The target is the ferrous iron transporter FeoA-like domain-containing protein from a Thermoprotei archaeon.

Target sequence: MPSLSVNNKVFRITEVRGGLSLLQKLIPFGIYPGAKIKVLSIGRKGVLIEVNNSIVFLDNKIFSKIYYRG

Starting nanobody, numbered sequentially: QVQLVESGGGLVQAGGSLRLSCAASGYSVSSLHMGWFRQAPGKEREGVAAMIGSTGLTLYADSVKGRFTISRDKGKNTVYLQMDSLKPEDTATYYCAAVPPGRYSPEWTQWGQGTQVTVSS

Folding the sequences together gives this model.
Amino acid sequence: MPSLSVNNKVFRITEVRGGLSLLQKLIPFGIYPGAKIKVLSIGRKGVLIEVNNSIVFLDNKIFSKIYYRG
Amino acid sequence: QVQLVESGGGLVQAGGSLRLSCAASGYSVSSLHMGWFRQAPGKEREGVAAMIGSTGLTLYADSVKGRFTISRDKGKNTVYLQMDSLKPEDTATYYCAAVPPGRYSPEWTQWGQGTQVTVSS
Repeated sequence: MPSLSVNNKVFRITEVRGGLSLLQKLIPFGIYPGAKIKVLSIGRKGVLIEVNNSIVFLDNKIFSKIYYRG
Repeated sequence: QVQLVESGGGLVQAGGSLRLSCAASGYSVSSLHMGWFRQAPGKEREGVAAMIGSTGLTLYADSVKGRFTISRDKGKNTVYLQMDSLKPEDTATYYCAAVPPGRYSPEWTQWGQGTQVTVSS
């Protein structure tokens, strides 16, 4: 069941698993260790995040490889 | 806009070393996310090394970790790829690429012309 929630909490990415083959695709979106993100919406098929003043949708497979802390 | 000019490719014996350079203009290399990619004939282009501009964090493909080093010289506005212990399977065209500041896209948007590295056995 998809849901929309607005959250002002900022998280810092601590690790992205999947090696450089994945990270090379995420870096252009501003997603890498040390980047700050906001989680805007968590749905059945993925997560909508704000990073570097842009909104990015990450499917569940990709998002599961991103580790972060508050 | 960013312009990237690569140099330093050539023919080298297995076990040898080579240093690639990527001179950038238009932006400081400290504000760019920089990457080295390579493509061998008949294969897809693959990422080799990357440097996150804002933090200086370096990242490597498993196949080159411990042998290749990405670095930068802010005074020359240049990014380097030091390649040590070269193997014949490192033979490829090597490309420098960058992501400038601002709104990001799903792809690396700035590319150099490519420089050939050939490692003979």

All structures and binding effects here are computed, not measured.

## Mutant 1

It seems that L57G with Y104E, placed in the starting nanobody, is unfavorable to predicted binding. Glycine gives up the CDR2 leucine's contact with target P33. In CDR3, glutamate trades the tyrosine's contacts with target P28, F29, G30 and N52 for a hydrogen bond to target S54, probably too little compensation.

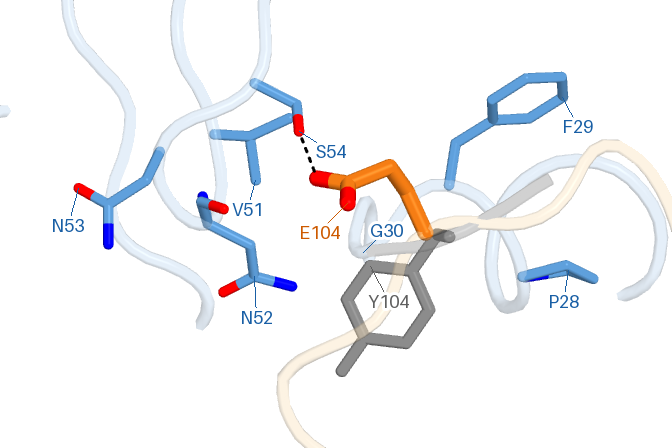
Y104E, with the old side chain gray, the new one orange, and target residues including P28, F29, N52 and S54 blue. Throughout, dashed lines are the polar contacts of just the one model drawn; the text counts only contacts that most of the models share.

## Mutant 2

Modelling Y104I with P106T suggests essentially unchanged binding. Isoleucine loses the hydrogen bond to target N52 but lies against target F29, N52 and S54, while threonine keeps the proline's contact with F29. Neither original side chain appears essential, but the parent sequence stays.

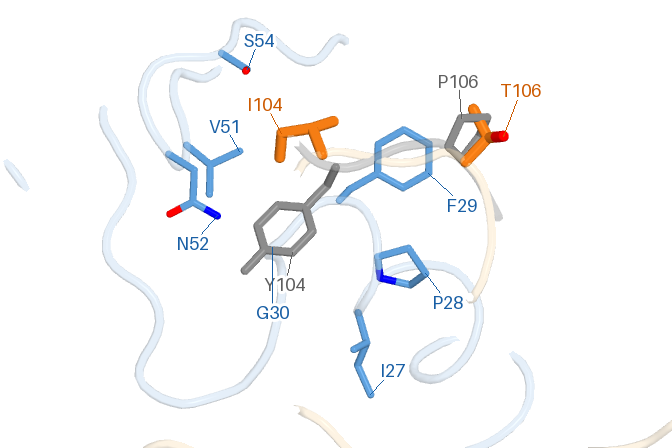
Y104I and P106T beside target F29, N52 and S54.

## Mutant 3

The predicted interface for I52W with E107S is far worse than that of the parent sequence. Binder I52 normally rests against target I27 and Y32, whereas E107 only grazes target P28. The mutant cannot be placed reliably, so crowding by tryptophan is plausible but unproven.

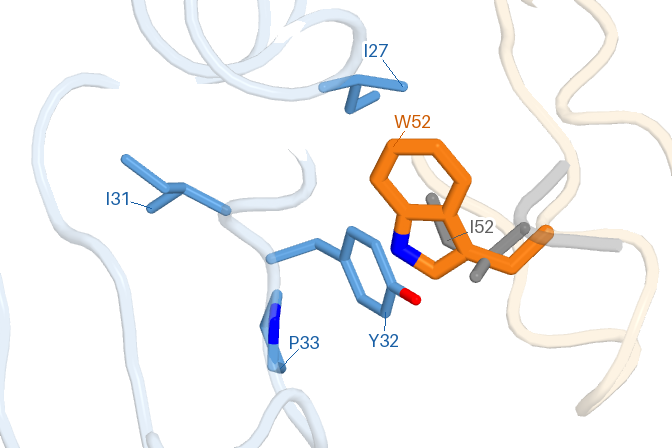
I52W laid onto the parent's pose, near target I27, Y32 and P33.

## Mutant 4

I52V with Y104I seems inconsequential for predicted binding, and neither is kept. Valine retains target Y32 but no longer reaches I27. Binder I104 meets target F29 and S54, while binder P106 loses F29. A slightly smaller aliphatic residue appears tolerable at position 52.

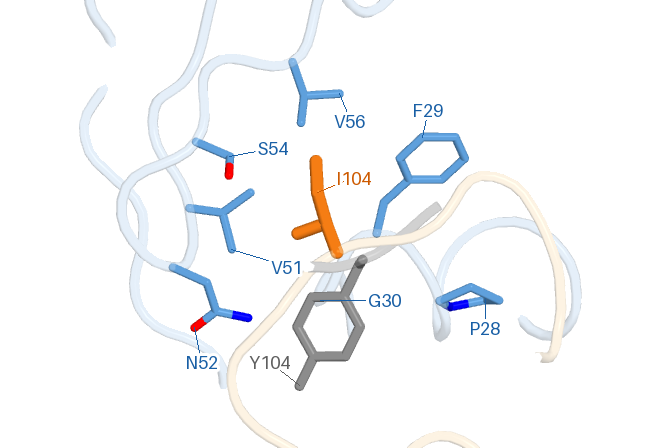
Y104I beside target F29, N52 and S54.

## Mutant 5

Modelling P106R with E107S in CDR3 suggests better binding. Arginine contacts target F29 as proline does, serine skims target P28 as glutamate does, and binder Y104 loses F29. These contacts do not explain the gain, although the more positive charge might contribute. This mutant becomes the parent sequence.

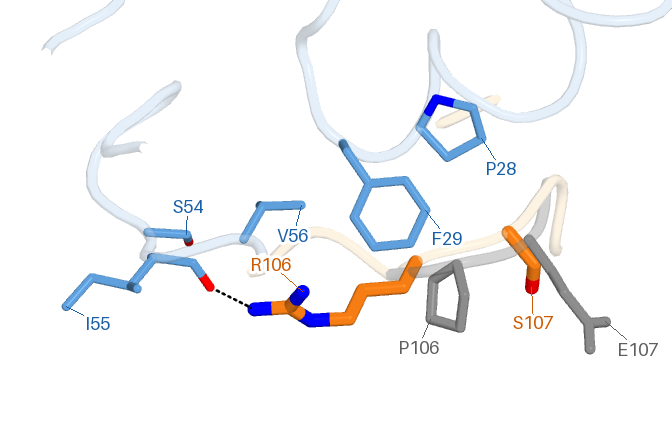
P106R and E107S near target P28 and F29.

## Mutant 6

The predicted interface for binder mutations S54A and R106P is about equal to that of the parent sequence, which is retained. Binder position 54 has no lasting contact either way, and the restored proline still meets target F29. This hints that the preceding gain owes more to E107S than to arginine.

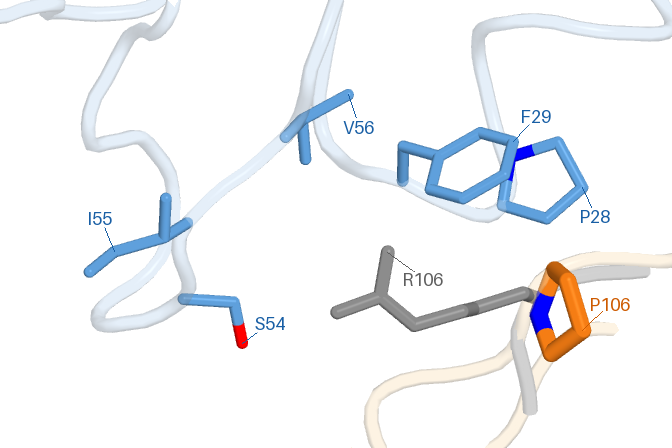
R106P near target P28 and F29.

## Mutant 7

It seems that H33S with R106P is unfavorable to predicted binding. The CDR1 histidine lies against target I27 and Y32, whereas serine scarcely reaches I27. Proline only brushes target P28 and F29, though binder Y104 regains F29. Since mutant 6 tolerates R106P, losing the histidine ring is the likelier cause.

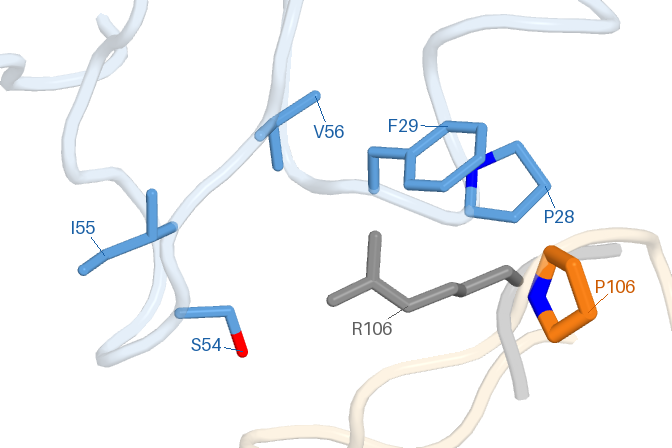
R106P with target P28, F29 and S54.

## Mutant 8

Modelling V99P with R106S suggests poorer binding. Binder position 99 keeps its contact with target P28, but S106 makes only glancing contact with target P28 and F29. Either reduced cover of F29 or proline's constraint on the CDR3 backbone could be responsible.

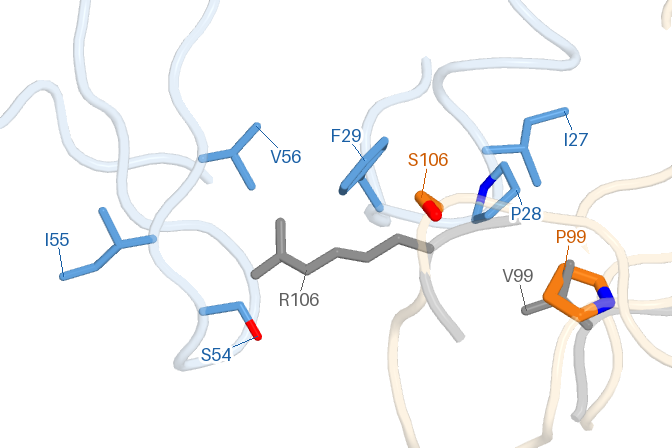
V99P and R106S near target I27, P28 and F29.

## Mutant 9

The predicted interface for H33L with R106L is much worse than that of the parent sequence. Leucines replace the flat, polar ring against target I27 and Y32 and the arginine against target F29. No dependable arrangement emerges, but together with mutant 7 this suggests that position 33 prefers histidine.

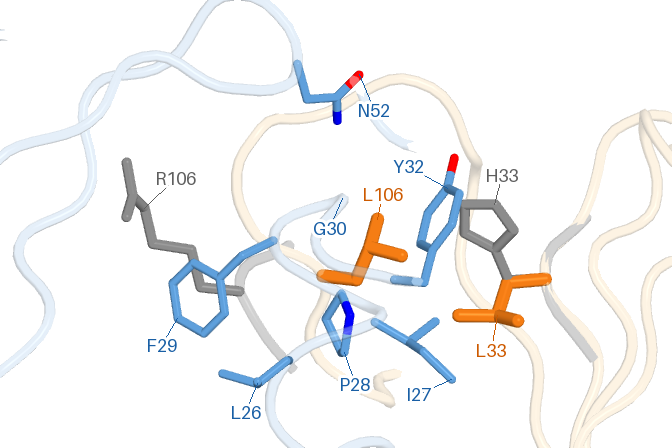
H33L and R106L laid onto the parent's pose, near target I27, F29 and Y32.

## Mutant 10

L59G with S105Y seems unfavorable to predicted binding. Glycine removes the CDR2 contact with target L23 and only grazes L20. Binder Y105 gains packing and a backbone hydrogen bond with target P28, and binder Y104 picks up target F29 and S54. The backbone bond to target Q24 shifts from binder G47 to A49. The additions apparently fail to offset losing the leucine.

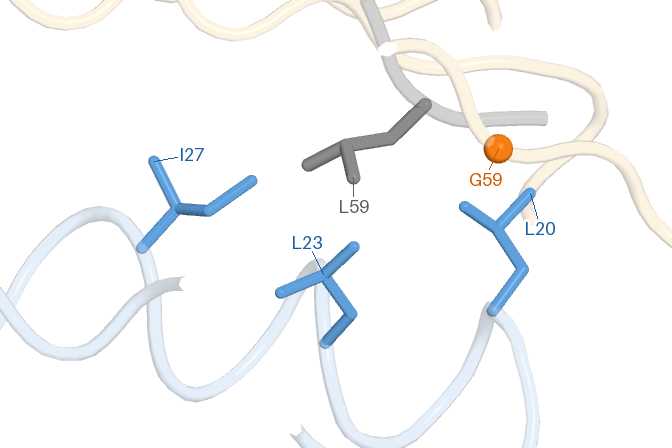
L59G near target L20, L23 and I27.

## Mutant 11

Modelling I52E with R106Y suggests far poorer binding. The original residues contact target I27 and Y32, and target F29, respectively, but the mutant's placement is too uncertain to compare. Burying a carboxylate against the largely nonpolar I27 and Y32 is a likely penalty.

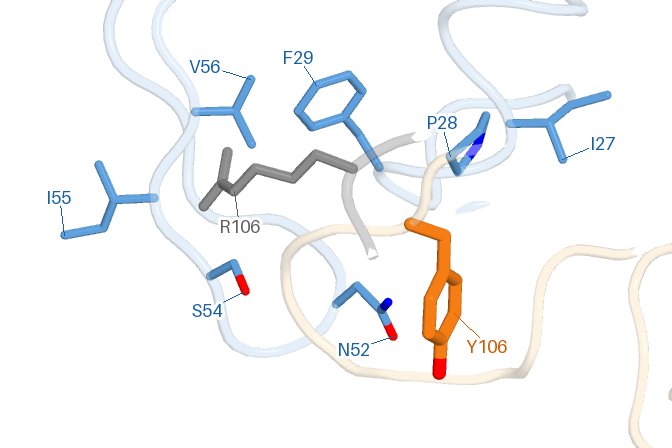
R106Y laid onto the parent's pose, near target P28 and F29.

## Mutant 12

The predicted interface for S105I with W108I is far worse than that of the parent sequence. Binder S105 hardly touches target P28, but W108 covers target Q24, I27 and P28 and hydrogen-bonds to the Q24 backbone. Isoleucine has neither the broad ring nor its NH donor, which may explain why no convincing complex emerges.

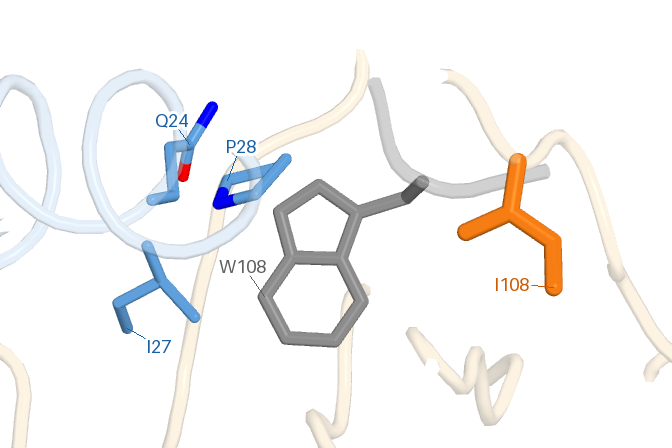
W108I laid onto the parent's pose, near target Q24, I27 and P28.

## Mutant 13

It seems that L59F with S105Q is favorable to predicted binding. Phenylalanine keeps target L23 and extends to target P33, taking over that contact from binder L57. Glutamine only skims target P28 and F29. The aromatic ring's reach is a plausible explanation, though neither mutation is tested alone. Both enter the parent sequence.

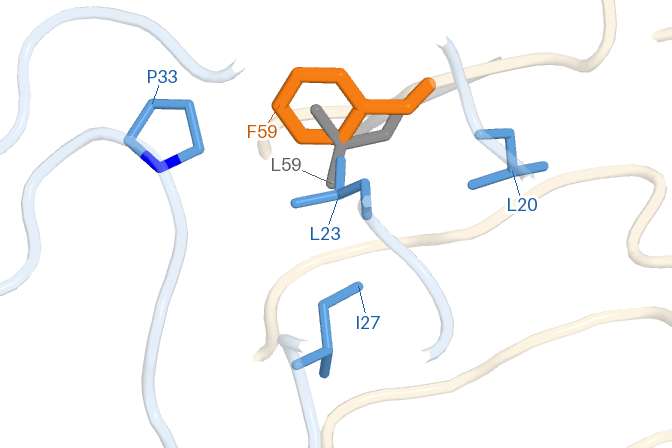
L59F near target L23 and P33.

## Mutant 14

Modelling A50L with R106W suggests little change in binding. In CDR2, leucine turns alanine's marginal contacts into packing against target L20, Q24 and I27, while tryptophan replaces arginine on target F29. The extra hydrophobic contact brings no evident net benefit, and neither mutation is kept.

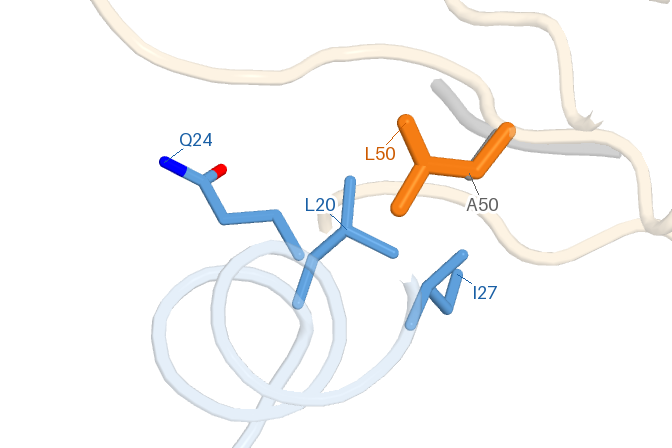
A50L beside target L20, Q24 and I27.

## Mutant 15

The predicted interface for I52Y with S107N is much worse than that of the parent sequence. The mutant has no trustworthy binding geometry. Binder S107 merely brushes target P28, so suspicion falls on position 52, where tyrosine, like tryptophan, may be too bulky to fit against target I27 and Y32.

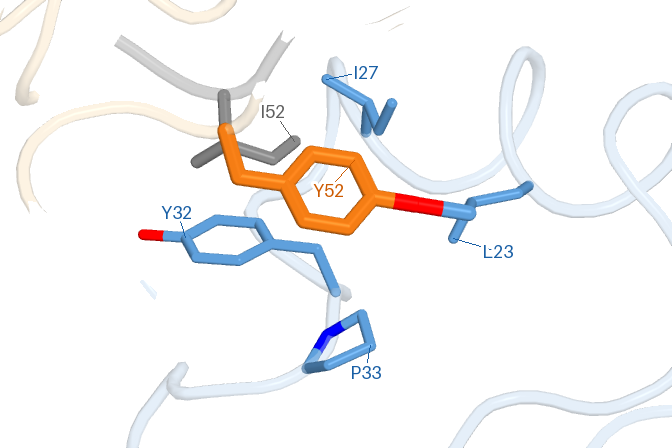
I52Y near target I27, Y32 and P33.

## Mutant 16

L57F with Y104R seems inconsequential for predicted binding. Either residue at binder position 57 only grazes target P33. Binder Y104 by now rests against just target S54, which arginine touches lightly. Both positions look peripheral in this parent sequence, which stays unchanged.

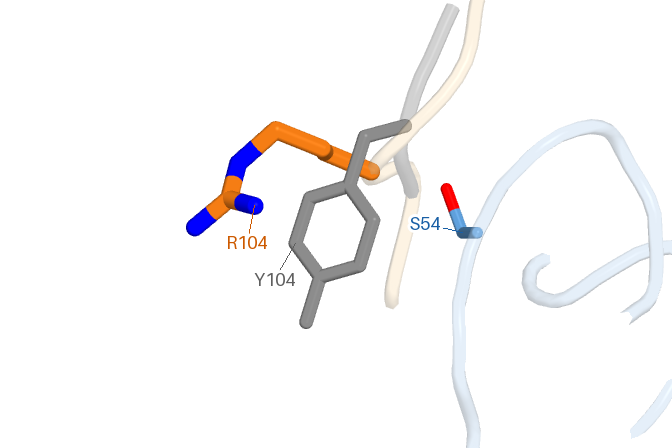
Y104R beside target S54.

## Mutant 17

Modelling P100K with G102D suggests better binding. Neither original CDR3 residue has a lasting target contact. Binder K100 still has none, but D102 forms a backbone hydrogen bond with target N52. That bond or a change in loop shape may account for the gain, and the pair joins the parent sequence.

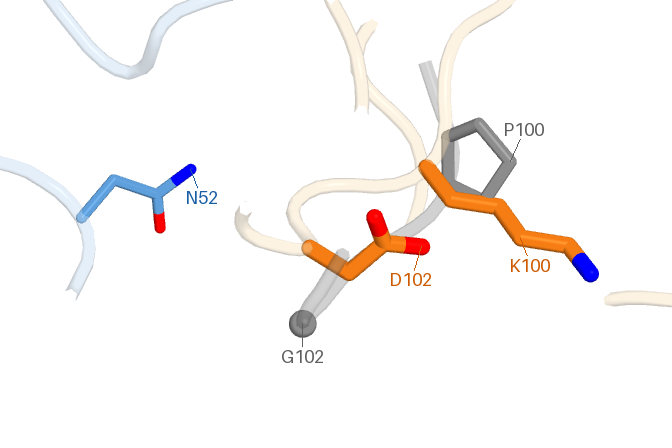
P100K and G102D with target N52.

## Mutant 18

The predicted interface for F59N with V99Y is far worse than that of the parent sequence. Asparagine meets target L20 and L23 but loses P33. Tyrosine keeps target P28, hydrogen-bonds to its backbone and adds I27, while binder I52 and W108 gain target P33 and Q24, respectively. However, the hydrogen bonds from binder G47 to target Q24 and binder D102 to target N52 disappear, as does binder R103's contact with target N53. The larger residue at 99 may shift the nanobody out of register.

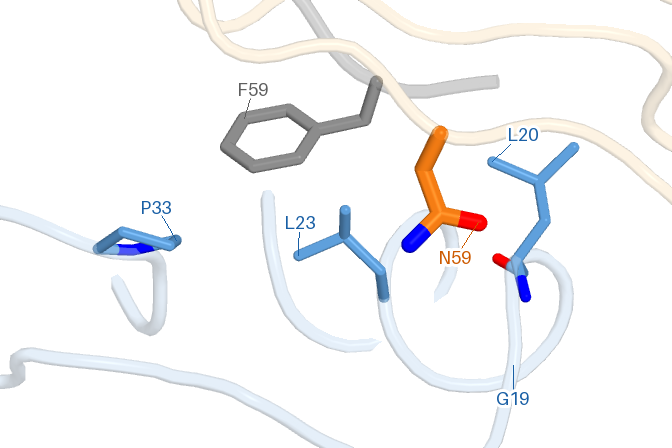
F59N near target L20, L23 and P33.

## Mutant 19

It seems that V99F with Q105I is strongly unfavorable to predicted binding. In the parent, V99 sits against target P28 and Q105 skims target P28 and F29, but the mutant cannot be positioned with confidence. An aromatic at 99 may again be too large, although isoleucine at 105 also appears in mutant 12 and could contribute.

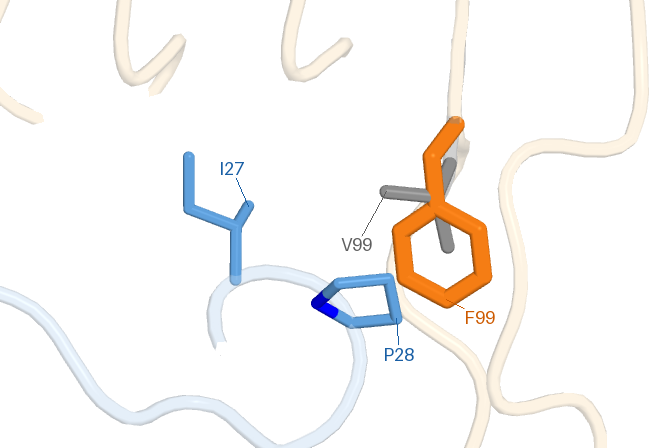
V99F near target I27 and P28.

## What the predictions favor

The best design is mutant 17, which carries L59F, P100K, G102D, S105Q, P106R and E107S. Its interface is modelled with confidence, and its predicted binding is far better than that of the starting nanobody.

Final sequence: QVQLVESGGGLVQAGGSLRLSCAASGYSVSSLHMGWFRQAPGKEREGVAAMIGSTGLTFYADSVKGRFTISRDKGKNTVYLQMDSLKPEDTATYYCAAVKPDRYQRSWTQWGQGTQVTVSS

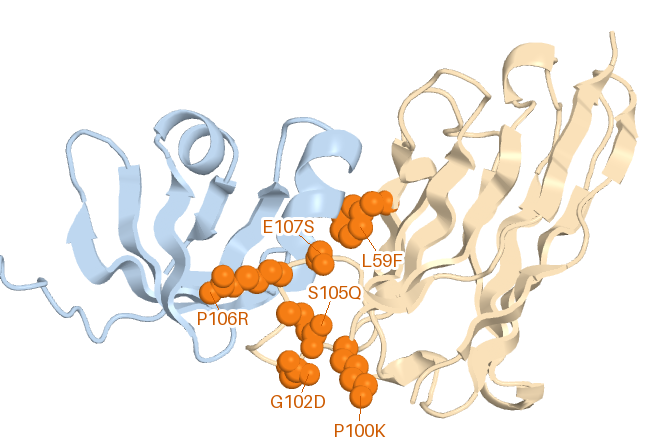
The final complex, with the target pale blue, the binder pale orange and side chains that differ from the start as orange spheres.

The predictions favor a close fit over the largely nonpolar target surface formed by L23, I27, P28, F29, Y32 and P33. On the binder, this means histidine at 33 and a compact aliphatic residue at 52 against target I27 and Y32, a large hydrophobe such as phenylalanine at 59 spanning target L23 and P33, valine at 99 against target P28, and tryptophan at 108 over target I27 and P28.

Polar target residues complete the site. Q24 meets binder F37 and hydrogen-bonds with binder G47 and W108, while target N52 and N53 engage binder D102 and R103. Binder positions 104 and 106 accept varied side chains, and serine appears preferable to glutamate at 107.

Because the mutations come in pairs, individual preferences are inferences. The predictions argue against aromatic or acidic residues at 52, aromatics or proline at 99, glycine or asparagine at 59, and replacing H33 or W108. Added bulk is best avoided wherever it costs the hydrogen bonds already in place.